Student: What surface does this minibinder cover on FliW, the flagellar assembly factor from Bacillota?

Tutor: A largely hydrophobic patch made of several loops, a little strand and some helix, with polar and charged side chains among them. Everything we discuss, structures and outcomes alike, is computed rather than measured in an assay.

Student: The target sequence is MFVDKGEVGKVQLETRFGTIAVEEDQIINFPRGILGFGDYHRYVLVERENSSFCLLQSVDEPGLSFVVIMPELVRADYEVELSDEEIELLQIGSPEDGRVFGIVTIPENVAEMTVNLQAPVVINTKDKLGAQLIISGDKYHTKHNVLAEMHKNAYLLQQKSKEQQSAEEVPESV

The 72-residue starting binder is MKKMKMKIKKLENGKYLVKFEYEDEDGEIKILKLKFDKKIDDEEEEFLYSIYEFLSKNPSFLKFLIEYLRNR

How do they meet?

Tutor: The binder's third strand runs along the target loop holding Asn109, Val110 and Ala111. Its first helix faces the target's Leu147 to His151, and its second covers the target's Phe17, Arg48, Phe53, Val67, Ile106 and Met113.

Student: What happens when the binder takes p.Leu34Phe, p.Phe64Tyr and p.Tyr68Met together?

Tutor: It is predicted to bind worse. Originally, Leu34 rests against the target's Val110 and Ala111, Phe64 against Arg48, Phe53 and Val67, and Tyr68 against Phe17, Val67 and Ile106. The variant cannot be placed reliably, so its new contacts are unknown. Added bulk, an added hydroxyl or a lost ring could each disturb the fit. We keep the starting design.

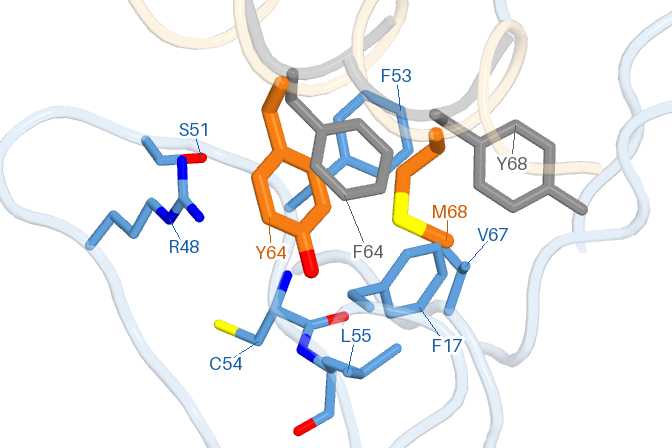
Mutations p.Phe64Tyr and p.Tyr68Met, with old side chains in gray, new ones in orange and target residues, including Phe17, Arg48, Phe53 and Val67, in blue. In every panel, a dashed line is a polar contact in that particular model; a bond that most other predictions lack is treated as absent in the text.

Student: And p.Lys35Ile, p.Leu65Phe and p.Tyr68Lys?

Tutor: The modelled interaction gets weaker, again with no dependable pose. The binder's strand residue Lys35 has a backbone hydrogen bond to the target's Asn109, which isoleucine could in principle keep. In the second helix, Leu65 meets the target's Val110 and Met113. Phenylalanine might crowd that spot, and lysine brings charge to Tyr68's hydrophobic surroundings, but neither is tested alone.

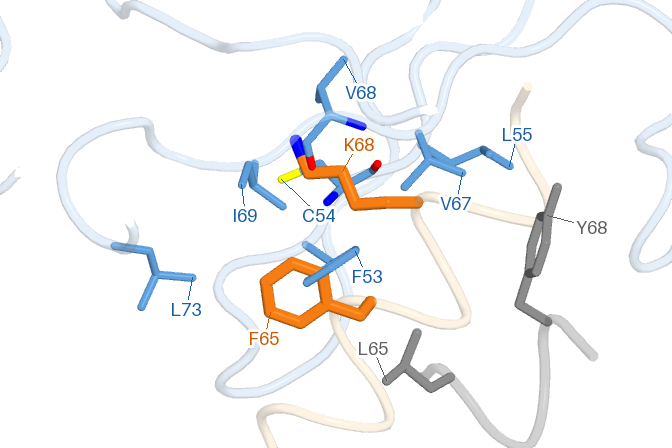
Mutations p.Leu65Phe and p.Tyr68Lys, laid onto the earlier pose, near target Phe53, Val67 and Ile69.

Student: What about p.Phe47Ile alone?

Tutor: That is predicted to be harmful. Phe47, in the binder's first helix, lies across the target's Leu147, Ala148 and His151. With isoleucine the binder's position becomes uncertain, perhaps because a smaller, branched side chain covers that helix less well. The starting design stays.

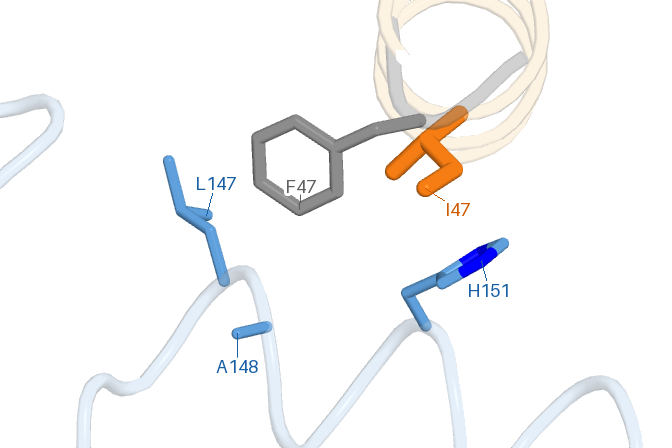
Mutation p.Phe47Ile, laid onto the earlier pose, beside target Leu147, Ala148 and His151.

Student: How does p.Leu69Gln fare?

Tutor: It is predicted to be helpful, and it becomes the running best. Near the end of the binder's second helix, leucine and glutamine both touch the target's Val110, so the contacts don't explain the gain. A polar tip may suit a partly exposed position.

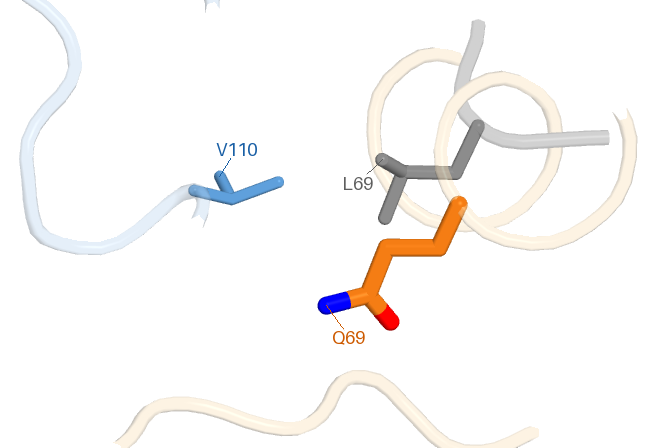
Mutation p.Leu69Gln beside target Val110.

Student: One helical turn back, what does p.Leu65Val do?

Tutor: The modelled interaction gets much weaker. Leucine reaches the target's Val110 and Met113, whereas the valine variant has no trustworthy placement. Valine is shorter and less comfortable in a helix, so it plausibly leaves a gap. Leu65 stays.

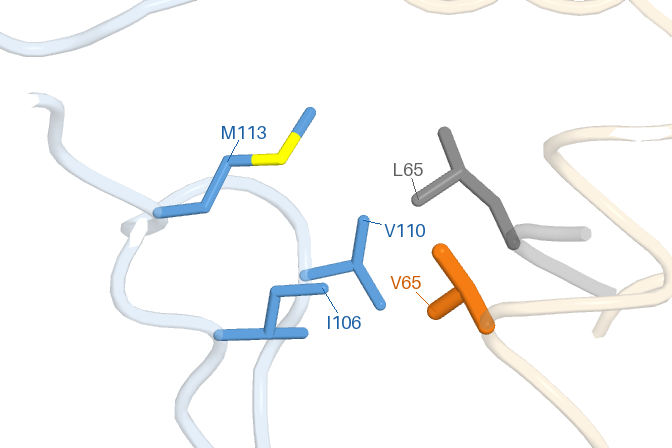
Mutation p.Leu65Val with target Ile106, Val110 and Met113.

Student: And p.Ser60Gly, early in that helix?

Tutor: This variant is predicted to bind far better and becomes the running best, keeping Gln69. Serine hydrogen-bonds to the backbone of the target's Glu49 and touches Ser51. Glycine gives up that bond and only grazes Asn50 and Ser51, but the binder's neighboring Phe61 gains contact with the target's Ser52. Removing the side chain may let the helix settle better against this loop.

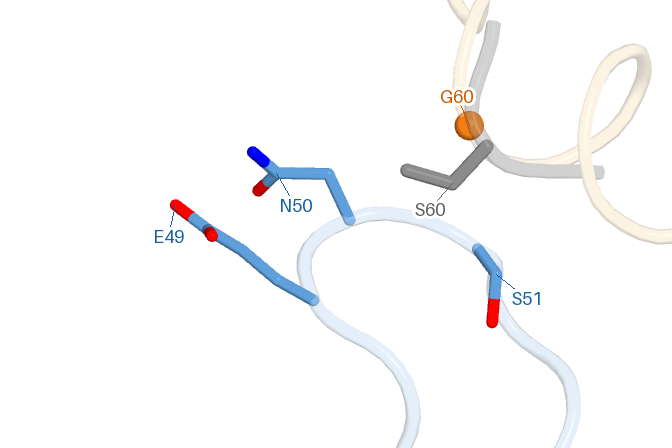
Mutation p.Ser60Gly beside target Glu49, Asn50 and Ser51.

Student: What comes of p.Leu32Ile in the third strand?

Tutor: It is predicted to be very harmful. The binder's Leu32 leans on the target's Val110, and isoleucine loses steady hold of the target. The two are equal in size, so shape probably matters: leucine branches farther from the backbone.

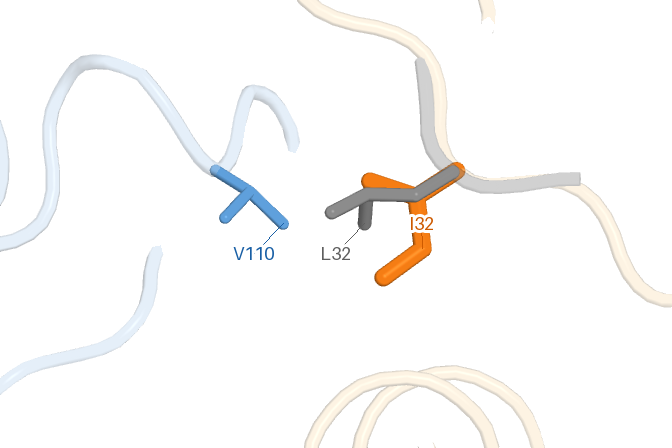
Mutation p.Leu32Ile near target Val110.

Student: What does p.Phe47Ile do now that Gly60 and Gln69 are present?

Tutor: The modelled interaction gets much weaker. Of the ring's target partners, isoleucine keeps His151 but loses Leu147 and Ala148. The binder's Asp37 also comes close to the target's Glu112, pairing like charges. Both could cost binding in this prediction, and the running best keeps Phe47.

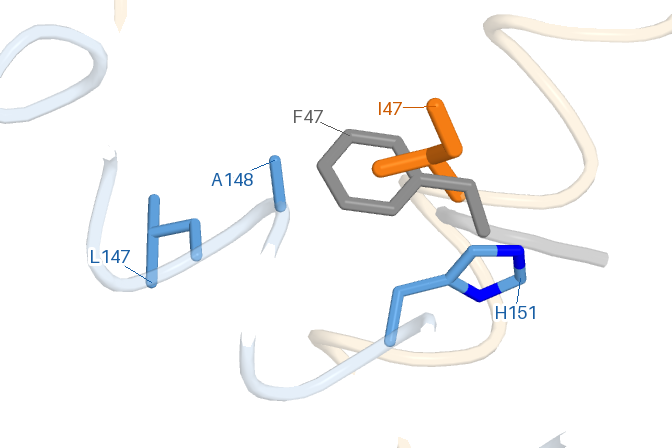
Mutation p.Phe47Ile against target Leu147, Ala148 and His151.

Student: How about p.Lys5Glu with p.Ile66Val?

Tutor: The pair is predicted to be harmless, leaving things about the same. Lys5, in the binder's first strand, just brushes the target's Ser173, and glutamate has no lasting contact. Neither residue at position 66, in the second helix, engages the target. The pair is not carried forward.

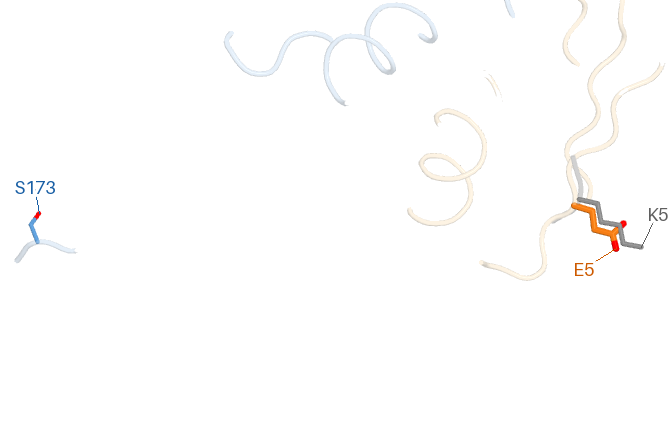
Mutation p.Lys5Glu near target Ser173.

Student: And p.Glu23Thr, p.Phe36Tyr and p.Ile51Thr?

Tutor: That combination is predicted to bind far worse. Binder position 23, in the second strand, is off the interface either way. In the third strand, tyrosine loses Phe36's contact with the target's Ala111. In the first helix, threonine hardly reaches the target's Leu147, which Ile51 sits against. Hydrogen bonds also vanish from the binder's Lys35, Ser50 and Arg72 to the target's Asn109, His151 and Ile106, respectively. That suggests a broad shift, with no single mutation to blame.

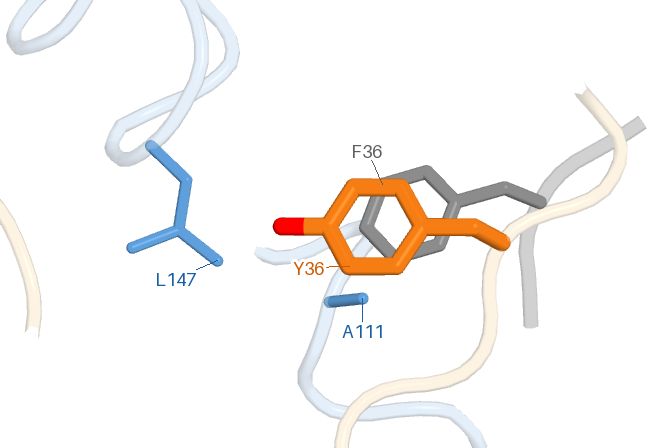
Mutation p.Phe36Tyr with target Ala111 and Leu147.

Student: What if p.Ile51Thr comes with p.Lys10Glu and p.Tyr16Trp?

Tutor: The modelled interaction gets weaker. Binder strand positions 10 and 16 stay clear of the target before and after. Thr51 again only skims the target's Leu147, and the binder's Phe54 loses the target's Leu73. Thinner hydrophobic cover may contribute, though the strand mutations could act through the fold.

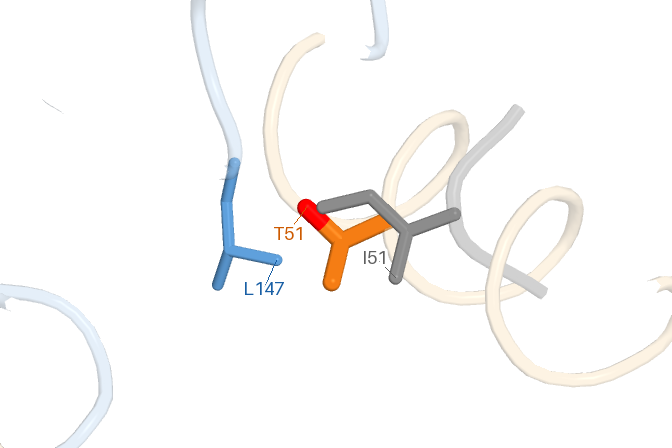
Mutation p.Ile51Thr beside target Leu147.

Student: What about p.Met1Asn, p.Phe47Ile and p.Gln69Leu?

Tutor: Together they are predicted to be very harmful. In the running best, Met1 is a free end, Phe47 covers the target's Leu147, Ala148 and His151, and Gln69 meets Val110. The variant's pose is too uncertain to read. The mutations at 47 and 69 both go against earlier single-mutation results, but their shares cannot be separated.

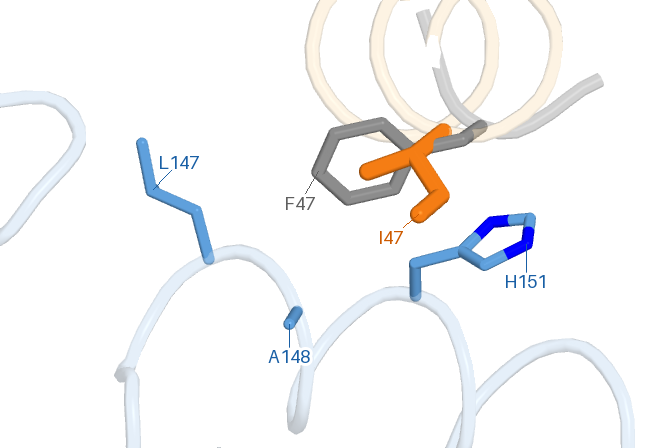
Mutation p.Phe47Ile with target Leu147, Ala148 and His151.

Student: And p.Lys39Glu with p.Gln69Leu?

Tutor: This variant is predicted to bind much worse. Binder loop position 39 has no steady partner on the target with either charge, and position 69 touches the target's Val110 with either side chain. The contacts leave the drop unexplained, and the running best stands.

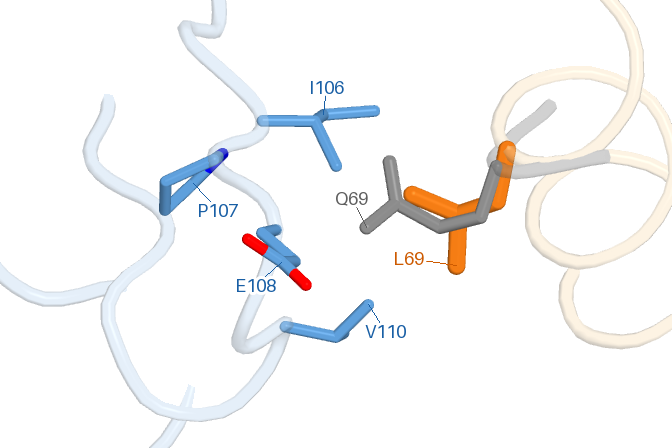
Mutation p.Gln69Leu near target Ile106, Pro107, Glu108 and Val110.

Student: Then p.Tyr49Glu, p.Lys63Val and p.Gln69Leu?

Tutor: The modelled interaction gets stronger, and all three enter the running best. In the binder's first helix, glutamate gives up Tyr49's contacts with Val170 and Pro171 in the target's tail. Position 63, in the second helix, stays off the target, Leu69 keeps Val110, and Phe47 loses Ala148. These contacts don't account for the gain, but Leu69 is evidently acceptable in this company.

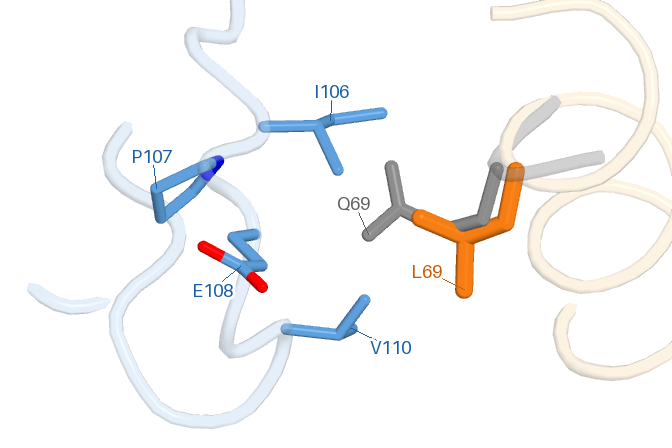
Mutation p.Gln69Leu alongside target Ile106, Pro107, Glu108 and Val110.

Student: What do p.Asn13Gly, p.Phe47Ile and p.Ser56Lys do on that background?

Tutor: They are predicted to be helpful and are carried forward. Binder positions 13, in a loop, and 56, in the first helix, remain off the target. Ile47 reaches the target's Ala148 as well as Leu147 and His151, which Phe47 touches here. The binder's Leu32, Ile51 and Asn71 pick up the target's Val110, Met150 and Phe17, respectively, while Leu65, Glu67 and Tyr68 let go of Val110, Phe17 and Arg16. The binder seems to reseat, so isoleucine's fit may depend on the surrounding sequence.

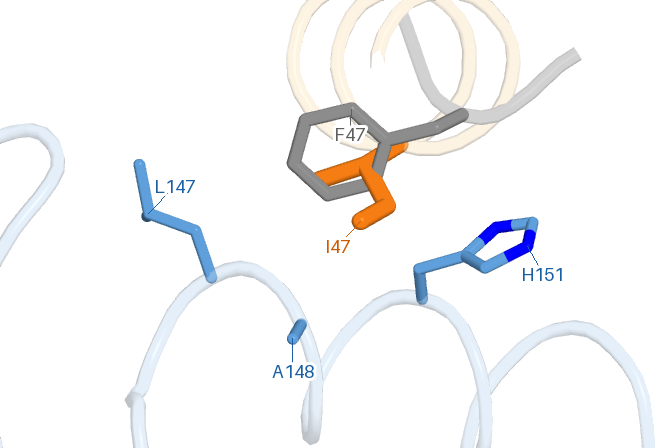
Mutation p.Phe47Ile facing target Leu147, Ala148 and His151.

Student: And p.Lys2Pro with p.Ile51Thr?

Tutor: The pair is predicted to bind better and becomes the running best. Position 2, at the binder's tip, has no target partner either way. Ile51 contacts the target's Leu147 and Met150, while threonine merely grazes Leu147. However, the binder's Phe61, Glu67 and Tyr68 gain the target's Ser51, Phe17 and Arg16, respectively, although Asn71 loses Phe17. Better seating of the second helix may compensate, but neither mutation can be credited alone.

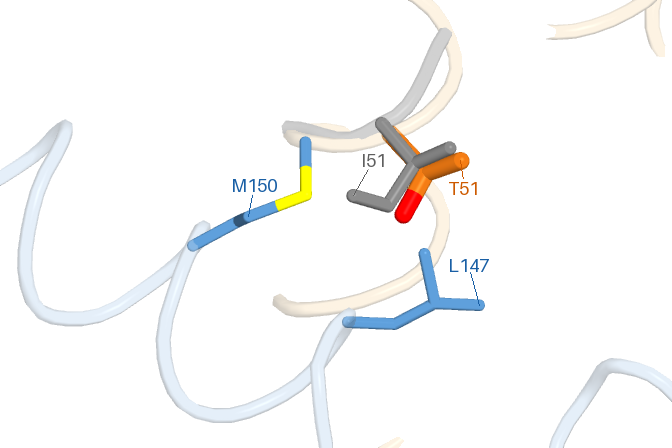
Mutation p.Ile51Thr with target Leu147 and Met150.

Student: Which design is best overall?

Tutor: That last one, which is predicted to bind far better than the start, with a confidently modelled interface. It carries p.Lys2Pro, p.Asn13Gly, p.Phe47Ile, p.Tyr49Glu, p.Ile51Thr, p.Ser56Lys, p.Ser60Gly and p.Lys63Val, with position 69 back to leucine.

Its sequence is MPKMKMKIKKLEGGKYLVKFEYEDEDGEIKILKLKFDKKIDDEEEEILESTYEFLKKNPGFLVFLIEYLRNR

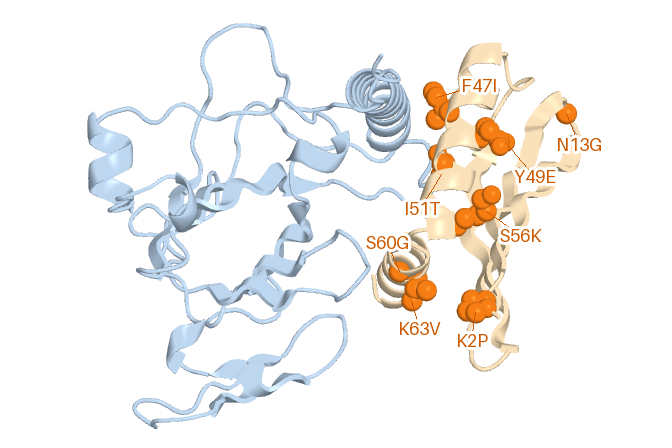
The final complex, with the target pale blue, the binder pale orange and side chains that differ from the start as orange spheres.

Student: So what does FliW want from a binder?

Tutor: The predictions favor a hydrophobic second helix, with Phe61, Phe64, Leu65 and Tyr68 covering the target's Phe17, Phe53, Val67, Ile106 and Met113. Beside them, Glu67 forms a salt bridge with the target's Arg48, and glycine suits binder position 60, next to the target's Asn50 and Ser51.

In the binder's strand, they favor leucines at 32 and 34 against the target's Val110, with Lys35's backbone bonded to Asn109. In the first helix, the best design has a hydrophobic residue at 47 over the target's Leu147, Ala148 and His151, Ser50 hydrogen-bonded to His151, and Phe54 against Leu73 and Met150.

They argue against isoleucine at 32 and valine at 65 and, less firmly since the mutations come in groups, against replacing the aromatics at 36, 64 and 68. Ile47, Thr51 and Leu69 each appear in both improved and weakened variants, so they need judging in the sequence around them.